Engineer: The target is the 50S ribosomal protein L7ae-like protein from a Clostridiaceae bacterium.

Target sequence: MLDALKRMDKVIGIKEARKAAEANRLESLIIANDADLRVVGQLKQLCEQQGVPVHRADSMKQLGRAAGIDVGASVVGILAEQKEN

Starting antibody Fv, numbered sequentially along each chain: VH: DVQLQESGPGLVKPSQSLSLTCSVTGYSISSSSRWSWIRQFPGNKLEWMGYISSSGSTSFNPSLKSRFSITRDTSKNQFFLKLNSVTTEDTATYYCTRLGGKRRMLLFWGQGTSVTVSS VL: DIQLTQTTSSLSASLGDRVTISCRASQDLIGFLNWYQQKPDGTVKLLIYYASYLQSGVPSRFTASGSGRDYSLAISNLEQEDIATYFCQQFISDPWTFGGGTKLEIK

Backbone model:
Amino acid sequence: MLDALKRMDKVIGIKEARKAAEANRLESLIIANDADLRVVGQLKQLCEQQGVPVHRADSMKQLGRAAGIDVGASVVGILAEQKEN
Amino acid sequence: DVQLQESGPGLVKPSQSLSLTCSVTGYSISSSSRWSWIRQFPGNKLEWMGYISSSGSTSFNPSLKSRFSITRDTSKNQFFLKLNSVTTEDTATYYCTRLGGKRRMLLFWGQGTSVTVSS
Amino acid sequence: DIQLTQTTSSLSASLGDRVTISCRASQDLIGFLNWYQQKPDGTVKLLIYYASYLQSGVPSRFTASGSGRDYSLAISNLEQEDIATYFCQQFISDPWTFGGGTKLEIK
């Protein structure tokens, strides 16, 4: 499973994921189970309102590793292949 | 409505090349999307062959090695499969598909075209 | 390559029944799994994306769930039009792979 998300276009962290969600660029959101839900809750709600799938990874360590970084990640946002006409 | 239709020969001899066409209506293939080929072997096994993106970038299943390519003709709204050096193991039903623009899913499928590789 | 196993290759049920189709992955998919329906005439359509999200136009009697390596598709109140083969498909890692399919028949 390690590095599974590495080749996907993505953003890491709450701030960048919210920015992508507000720009309607987010295909899906992954939240680590050990992330502070009070901190990620607004982002989760925004994604649900937009019909953006939200899933859980077991831990911030696992999610960071899957995303191809050396540190933990509380959230990873997978970016849509974008097209603006 | 988006519609995809495969066409091409139903019979190809071993060692020759297989060429198939996917004709697309209701959506421009030059718009943001990915266009892919899937095949289904006898016995129902499905294999993703690869895609071409709106920018022309490609990603192919390593199992096809260098035998496989996807090209397109945006003026005809068509994309193409070419599979070189075929064997009887390439006998399958071939589907062209469009991925959803925002999500990684095979949203639209053609009707499928049967290809037999036989002497 | 990520292997997807649908251990039930064929399933027989009656109209009005509820059935469940399973899909097991060789690795954690983090919900990156889709479900497709292939009708007897070969027509294929997407039913479920990202493990549990219902595609537009699909009847609500189709539901799906799962996480990690274990995923399932449920069909309630079976109708004649549900006769089909159902495939799971992972998209977390290239190459994308499919389960072997589960053929649903109505007796």
């Amino acid at each position: 499973m390690l590095d599974a998300l590495k080749r996907m276009d993505k953003v890491i962290g709450i701030k960048e994921a919210r920015k992508a969600a507000e720009a309607n660029r987010l295909e899906s959101l992954i939240i680590a189970n050990d992330a502070d839900l009070r901190v990620v809750g607004q982002l989760k709600q925004l994604c649900e309102q937009q019909g953006v799938p939200v899933h859980r990874a077991d831990s911030m360590k696992q999610l960071g590793r899957a995303a191809g970084i050396d540190v933990g990640a509380s959230v990873v946002g997978i970016l849509a292949e974008q097209k603006e006409n | 409505d988006v519609q995809l239709q495969e066409s091409g020969p139903g019979l190809v001899k071993p060692s020759q090349s297989l060429s198939l066409t996917c004709s697309v209506t209701g959506y421009s293939i030059s718009s943001s999307s990915r266009w892919s080929w899937i095949r289904q072997f006898p016995g129902n096994k499905l294999e993703w062959m690869g895609y071409i993106s709106s920018s022309g970038s490609t990603s192919f299943n390593p199992s096809l090695k260098s035998r496989f390519s996807i090209t397109r003709d945006t003026s005809k709204n068509q994309f193409f499969l070419k599979l070189n050096s075929v064997t009887t193991e390439d006998t399958a039903t071939y589907y062209c598909t469009r991925l959803g623009g925002k999500r990684r899913m095979l949203l639209f499928w053609g009707q499928g075209t049967s290809v037999t590789v036989s002497s | 390559d990520i292997q997807l196993t649908q251990t039930t290759s064929s399933l027989s049920a009656s109209l009005g029944d509820r059935v469940t189709i399973s899909c097991r992955a060789s690795q954690d998919l983090i919900g990156f799994l889709n479900w497709y329906q292939q009708k007897p005439d070969g027509t294929v359509k997407l039913l479920i994306y990202y493990a549990s999200y219902l595609q537009s136009g699909v009847p609500s009697r189709f539901t799906a769930s799962g996480s990690g390596r274990d995923y399932s598709l449920a069909i309630s109140n079976l109708e004649q039009e549900d006769i089909a083969t159902y495939f799971c498909q992972q998209f977390i890692s290239d190459p994308w792979t499919f389960g072997g399919g589960t053929k649903l028949e109505i007796k």

Analyst: All structures and outcomes here are computed predictions about the interface, not measurements.

Engineer: Tell me whether VH S57→K with VH R103→N improves affinity.

Analyst: No, predicted affinity drops sharply. VH S57, in CDR-H2, has no lasting contact, while VH R103, in CDR-H3, lies against target E27 and hydrogen-bonds to the backbone of target G51. The variant has no reliable placement, so neither mutation can be singled out.

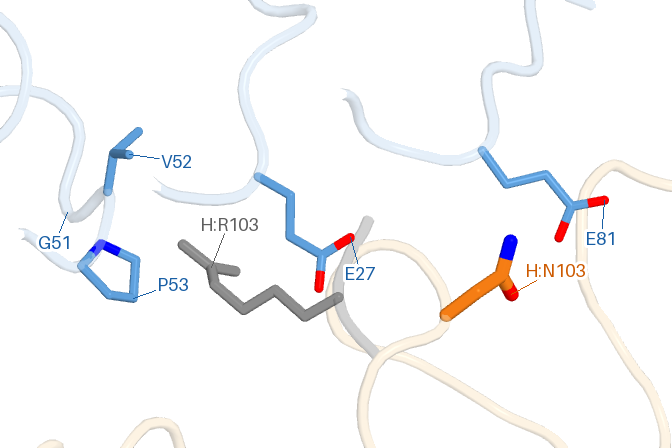
VH R103→N overlaid on the earlier pose near target E27 and G51, with the old side chain gray, the new one orange and target residues blue. Here and below, any dashes link polar atoms that lie close in one sampled model; only those that persist from model to model count as bonds in the text.

Engineer: Assume VH R103→N and VL G31→F are introduced. Does binding drop?

Analyst: No, it's predicted to stay level, so the starting design remains the current lead. VH N103 gives up the arginine's contacts. In CDR-L1, the glycine only grazes target H55, whereas VL F31 rests on target I30 and H55. The pose shifts, and gains may offset losses.

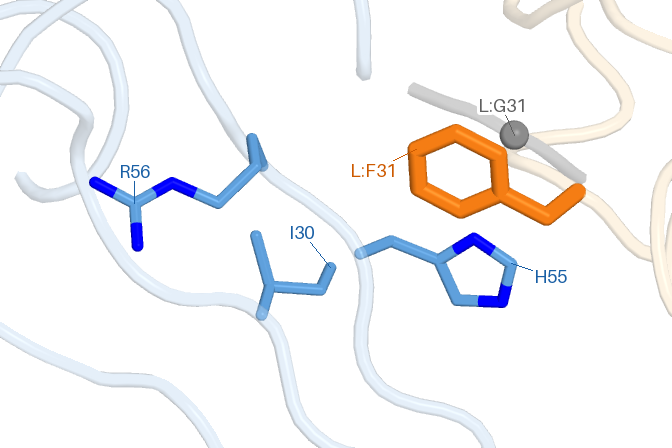
VL G31→F beside target I30, H55 and R56.

Engineer: Is the variant with VH S33→G and VL Y49→F worse at binding than the current lead?

Analyst: Yes, it's predicted to be worse. VH position 33, in CDR-H1, has no stable contact either way, and framework position VL 49 loses a faint touch on target P53. Elsewhere, hydrophobic contacts with target A4 and L5 disappear, though the local changes don't explain why.

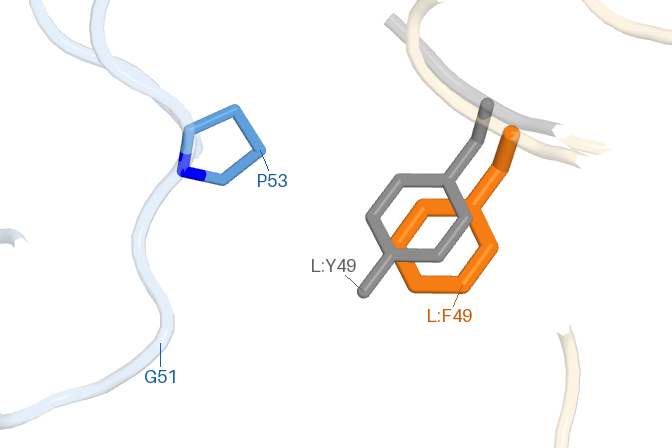
VL Y49→F near target G51 and P53.

Engineer: Is the variant with VL G31→F and VL F32→M a poorer binder?

Analyst: No, it's a better binder in the predictions and becomes the current lead. VL F31 puts a ring against target H55. VL M32 keeps the old phenylalanine's contacts with target M8 and I78 but loses target L5 and I30. As the pose shifts, VL I30 picks up target A4 and L5, and VL D28 escapes the like charge of target D58. Flexible methionine may help accommodate the neighbouring ring, but the gain belongs to the pair.

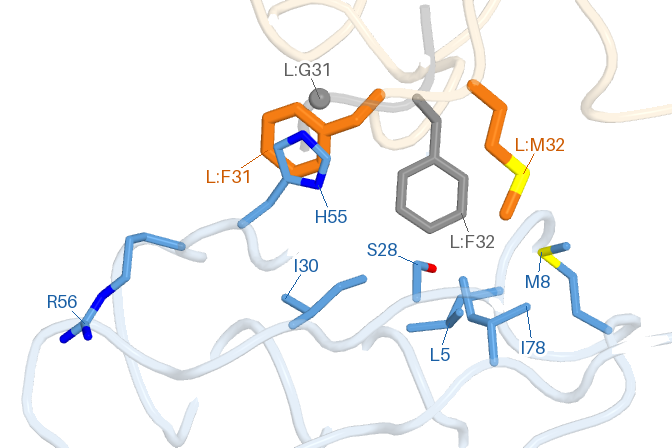
VL G31→F and VL F32→M among target L5, M8, H55 and I78.

Engineer: If the current lead carries VH S32→R and VL Y53→S, does binding get stronger?

Analyst: No, it's predicted to weaken greatly. VL Y53, in CDR-L2, covers target P53 and hydrogen-bonds to the backbone of target V54, while the short serine just brushes the proline. In CDR-H1, VH R32 merely swaps a glancing contact with target N85 for others at Q82 and K83. Losing the tyrosine is the likelier cause.

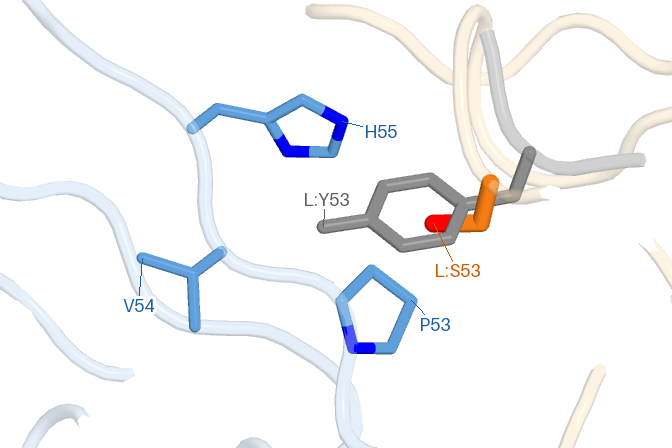
VL Y53→S beside target P53, V54 and H55.

Engineer: Tell me whether VL Y50→R with VL F91→K improves affinity.

Analyst: No, predicted affinity falls steeply, and no dependable pose emerges. VL Y50, in CDR-L2, nestles against target E27, S28, P53 and H55, with hydrogen bonds to E27 and, through its own backbone, H55. VL F91, in CDR-L3, only skims target E27. Positive charges might seem suited to that glutamate, but they probably cannot replace the tyrosine's broad ring.

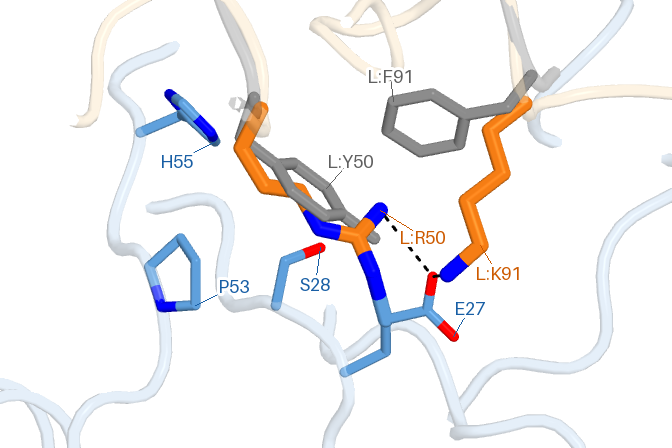
VL Y50→R and VL F91→K with target E27, S28, P53 and H55.

Engineer: Assume VH S54→N and VL F31→V are introduced. Does binding drop?

Analyst: Yes, it's predicted to drop a long way, leaving the placement uncertain. VH S54, in CDR-H2, has only a marginal contact with target E84. VL F31 lies on target H55, and valine may be too short to cover it, though the two effects can't be separated.

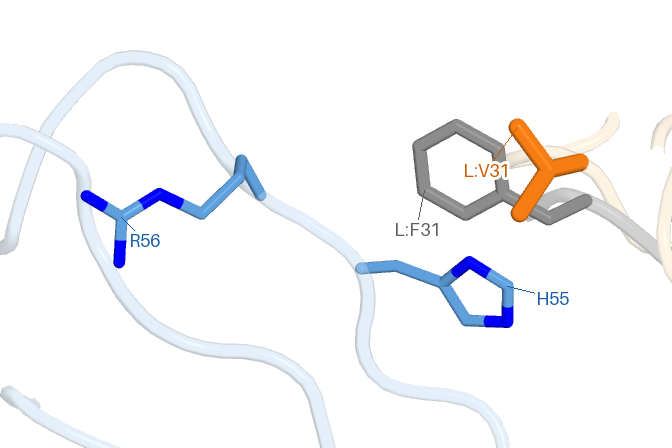
VL F31→V near target H55 and R56.

Engineer: Is the variant with VH L99→R and VH R103→N worse at binding?

Analyst: No, it's predicted to be better, and both CDR-H3 mutations join the current lead. VH L99 has no regular partner, but arginine there forms a salt bridge with target E81. VH N103 loses the hydrogen bond to the target G51 backbone and only grazes target E27, while VH R104 gains packing against that glutamate. The new charge pair plausibly helps, although it isn't tested alone.

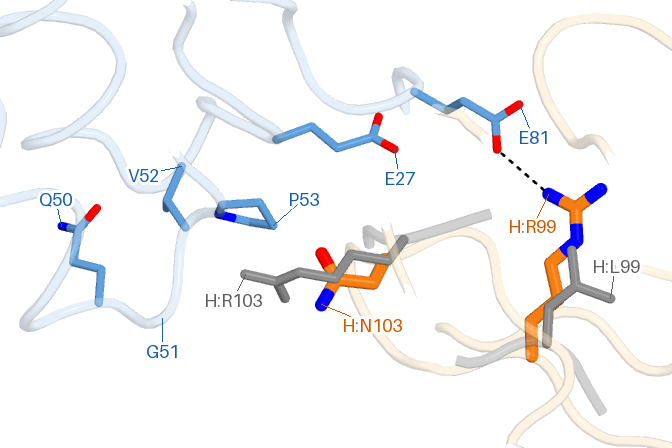
VH L99→R and VH R103→N near target E27, G51 and E81.

Engineer: Is the variant with VL F31→L and VL Y50→K a poorer binder?

Analyst: Yes, a far poorer one by prediction, with no trustworthy pose. Both original rings contact target H55, and the tyrosine also hydrogen-bonds to target E27. Leucine keeps hydrophobicity and lysine offers a complementary charge, but neither has a flat face, which this surface may need.

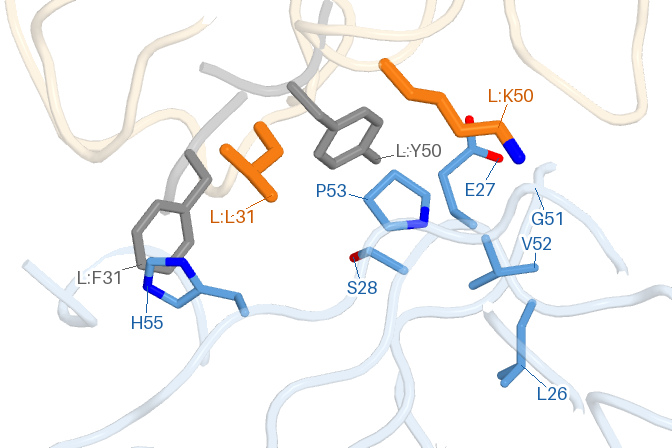
VL F31→L and VL Y50→K near target E27, S28, P53 and H55.

Engineer: If the current lead carries VH R104→M and VL Y50→L, does binding get stronger?

Analyst: No, it's expected to weaken severely, and the complex can't be modelled reliably. VH R104, in CDR-H3, forms salt bridges with target E27 and E81, which neutral methionine cannot make. Leucine lacks the ring and hydroxyl of VL Y50. Together they probably leave target E27 short of polar partners.

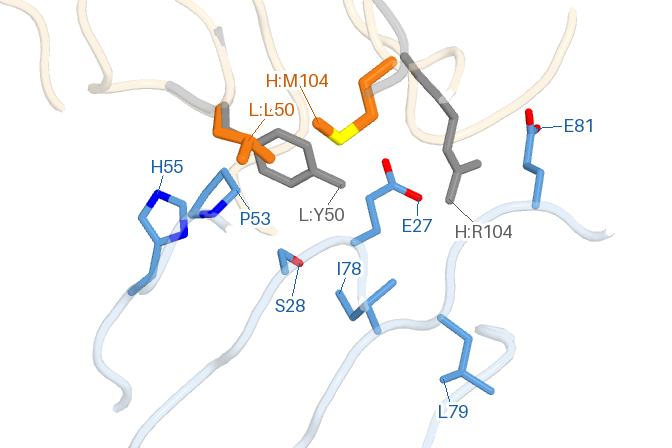
VH R104→M and VL Y50→L overlaid on the earlier pose, with target E27, H55 and E81.

Engineer: Tell me whether VL F31→I with VL S52→Y improves affinity.

Analyst: No, predicted affinity drops heavily, without a credible pose. VL F31 leans on target H55, and VL S52, in CDR-L2, lightly touches the same histidine. A ring at VL 52 doesn't appear to substitute for the one removed, and might itself crowd the site.

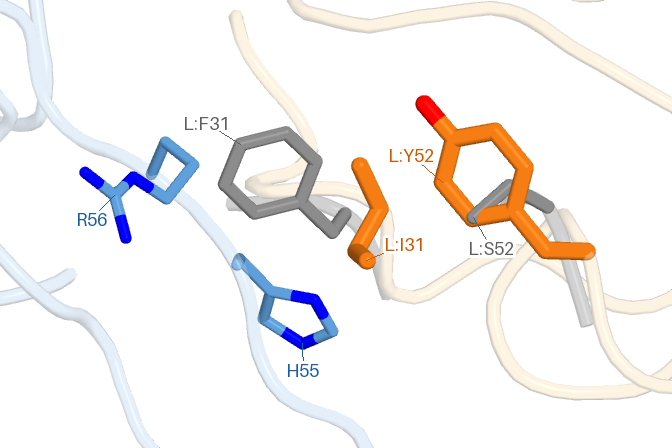
VL F31→I and VL S52→Y near target H55 and R56.

Engineer: Assume VH S55→F and VL F31→I are introduced. Does binding drop?

Analyst: Yes, a large drop is predicted, and the placement is again unresolved. VH S55, in CDR-H2, sits at the edge of target E84, an unpromising partner for phenylalanine. But VL F31→I now fares badly with different companions, which points toward the lost ring on target H55.

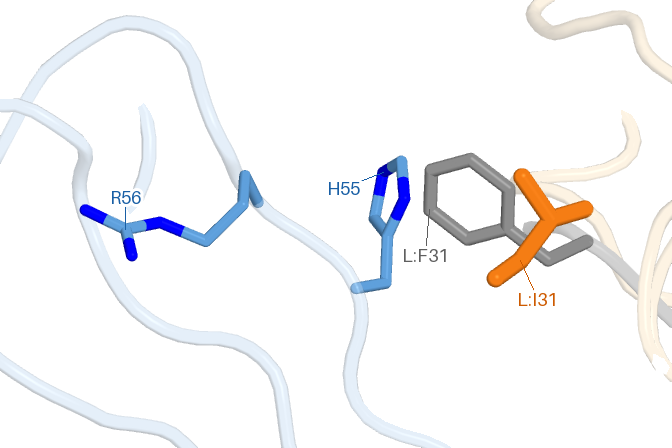
VL F31→I beside target H55 and R56.

Engineer: Is the variant with VL Y49→P and VL Y50→F worse at binding?

Analyst: Yes, it's predicted to be worse. VL F50 keeps the tyrosine's packing and backbone hydrogen bond, but without the hydroxyl it cannot hydrogen-bond to target E27. VL Y49 rests on target P53 in the current lead, and proline loses that contact. The ring may preserve the fit, while either loss could cost affinity.

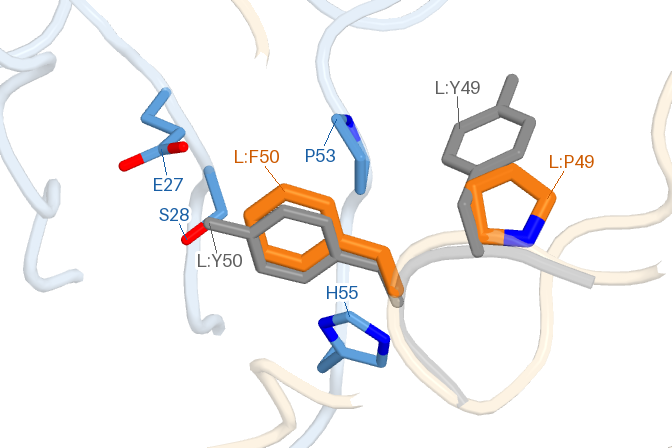
VL Y49→P and VL Y50→F with target E27, S28, P53 and H55.

Engineer: Is the variant with VL Y49→D and VL Y50→R a poorer binder?

Analyst: Yes, it's modelled as much poorer, and it adopts a different pose. VL R50 does form a salt bridge with target E27, but the packing against target S28, P53 and H55 is gone. VL D49 also loses target P53. A charge pair seems a poor trade for these aromatic surfaces.

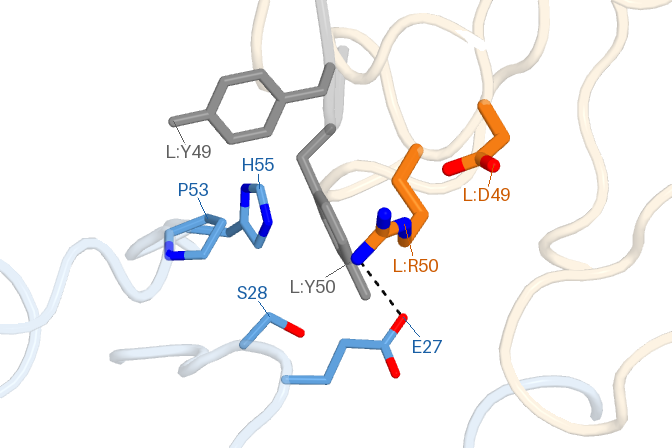
VL Y49→D and VL Y50→R near target E27, P53 and H55.

Engineer: If the current lead carries VL D28→F and VL S52→D, does binding get stronger?

Analyst: No, predicted binding stays about the same, and neither mutation is kept. In CDR-L1, VL F28 lies against target M1 just as the aspartate does. VL D52 turns a light touch on target H55 into a hydrogen bond, with no net benefit for the pair.

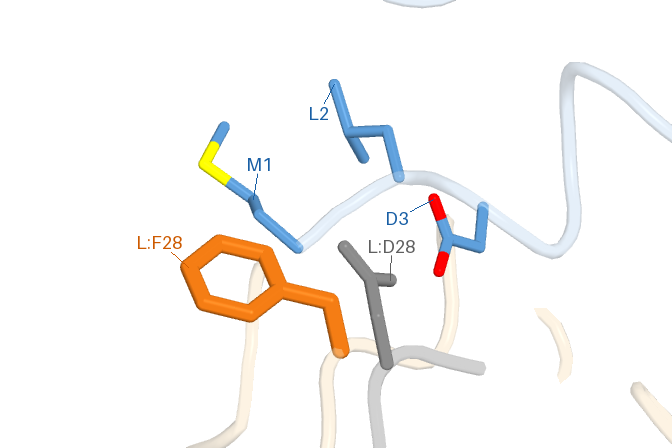
VL D28→F near target M1, L2 and D3.

Engineer: Tell me whether VL F31→S with VL Y53→F improves affinity.

Analyst: No, predicted affinity falls a great deal, and no pose is convincing. Serine removes the VL F31 ring from target H55. Phenylalanine keeps the ring that VL Y53 lays on target P53 and H55, but lacks the hydroxyl that bonds to the target V54 backbone. Either could be responsible.

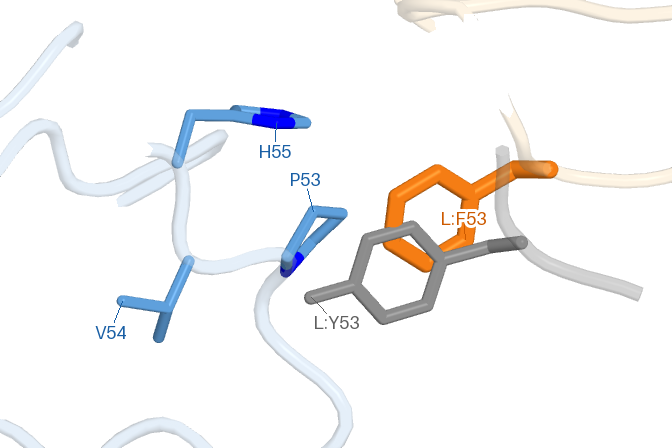
VL Y53→F beside target P53, V54 and H55.

Engineer: Assume VH L106→F and VL L29→I are introduced. Does binding drop?

Analyst: No, it's predicted to rise, making this the current lead. Neither position, in CDR-H3 and CDR-L1 respectively, holds a contact with the target before or after. Yet new packing appears between VH R34 and target E81, VH N103 and target E27, and VH R104 and target M8. The mutations may act indirectly by repositioning the loops.

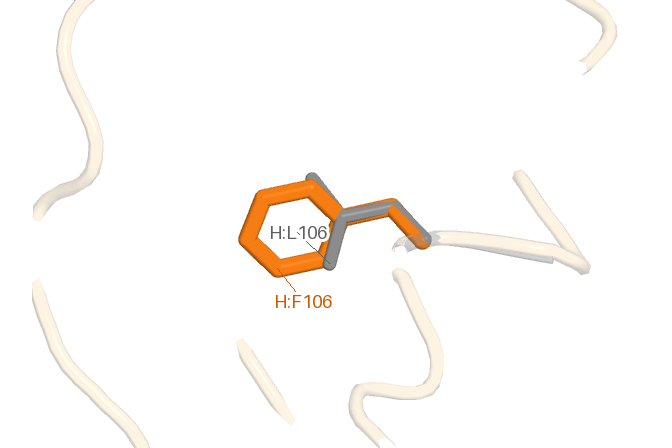
VH L106→F, with the old binder overlaid on the new pose and no target residue close enough to draw.

Engineer: Is the variant with VL D28→N and VL Y53→N worse at binding?

Analyst: Yes, far worse in the predictions, with no reliable placement. VL D28 touches target M1 and now hydrogen-bonds to its backbone. VL Y53 covers target P53 and H55 and reaches the V54 backbone. Asparagine is probably too short for the tyrosine's job, though the lost charge at VL 28 may contribute.

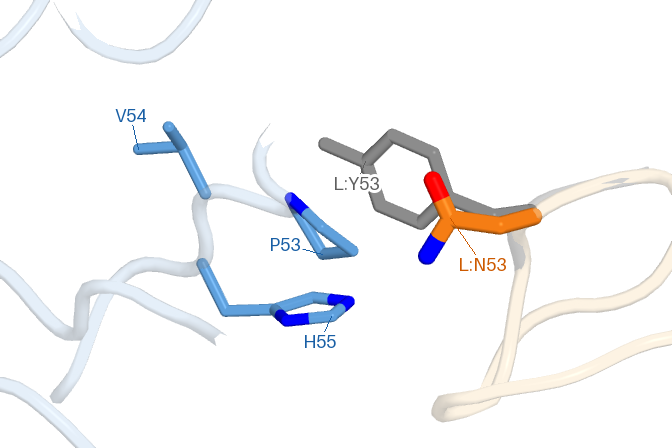
VL Y53→N overlaid on the earlier pose, near target P53, V54 and H55.

Engineer: Which design is best overall?

Analyst: The one carrying VH L99→R, R103→N and L106→F with VL L29→I, G31→F and F32→M. It is predicted to bind far better than the start, and its modelled interface is a confident one.

Its sequence is: VH: DVQLQESGPGLVKPSQSLSLTCSVTGYSISSSSRWSWIRQFPGNKLEWMGYISSSGSTSFNPSLKSRFSITRDTSKNQFFLKLNSVTTEDTATYYCTRRGGKNRMFLFWGQGTSVTVSS VL: DIQLTQTTSSLSASLGDRVTISCRASQDIIFMLNWYQQKPDGTVKLLIYYASYLQSGVPSRFTASGSGRDYSLAISNLEQEDIATYFCQQFISDPWTFGGGTKLEIK

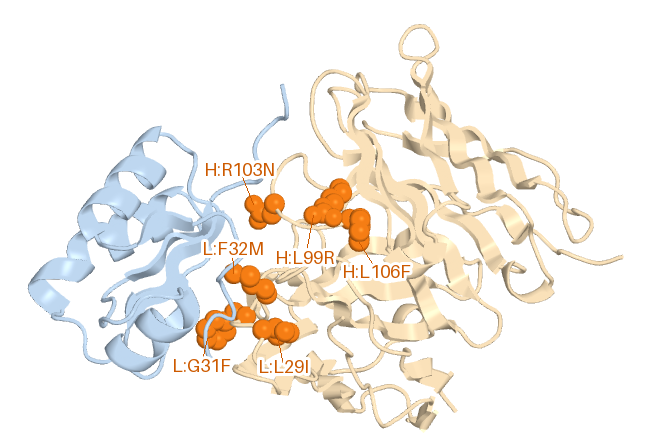
The whole final complex, with the target pale blue, the binder pale orange and side chains that differ from the start as orange spheres.

Engineer: What does this target want from a binder?

Analyst: The predictions favor aromatic rings around target P53 and H55: phenylalanine at VL 31 and tyrosines at VL 49, 50 and 53. The hydroxyls of VL Y50 and Y53 also reach target E27 and the V54 backbone. The hydrophobic patch of target A4, L5, M8 and I78 suits VL I30, M32 and I92.

For the acidic residues, they favor arginines on VH, with R104 pairing with target E27, R99 with target E81, and R34 with target E81 and E84. Small polar VH S53 and S57 add hydrogen bonds to target E84, and VH F106 and VL I29 may support the loops from behind.

Because the mutations come in pairs, individual roles remain inferences. Still, the predictions argue against removing the charge of VH R104, stripping the tyrosine hydroxyls, or replacing those VL rings with small, aliphatic or charged side chains, even where a salt bridge is on offer.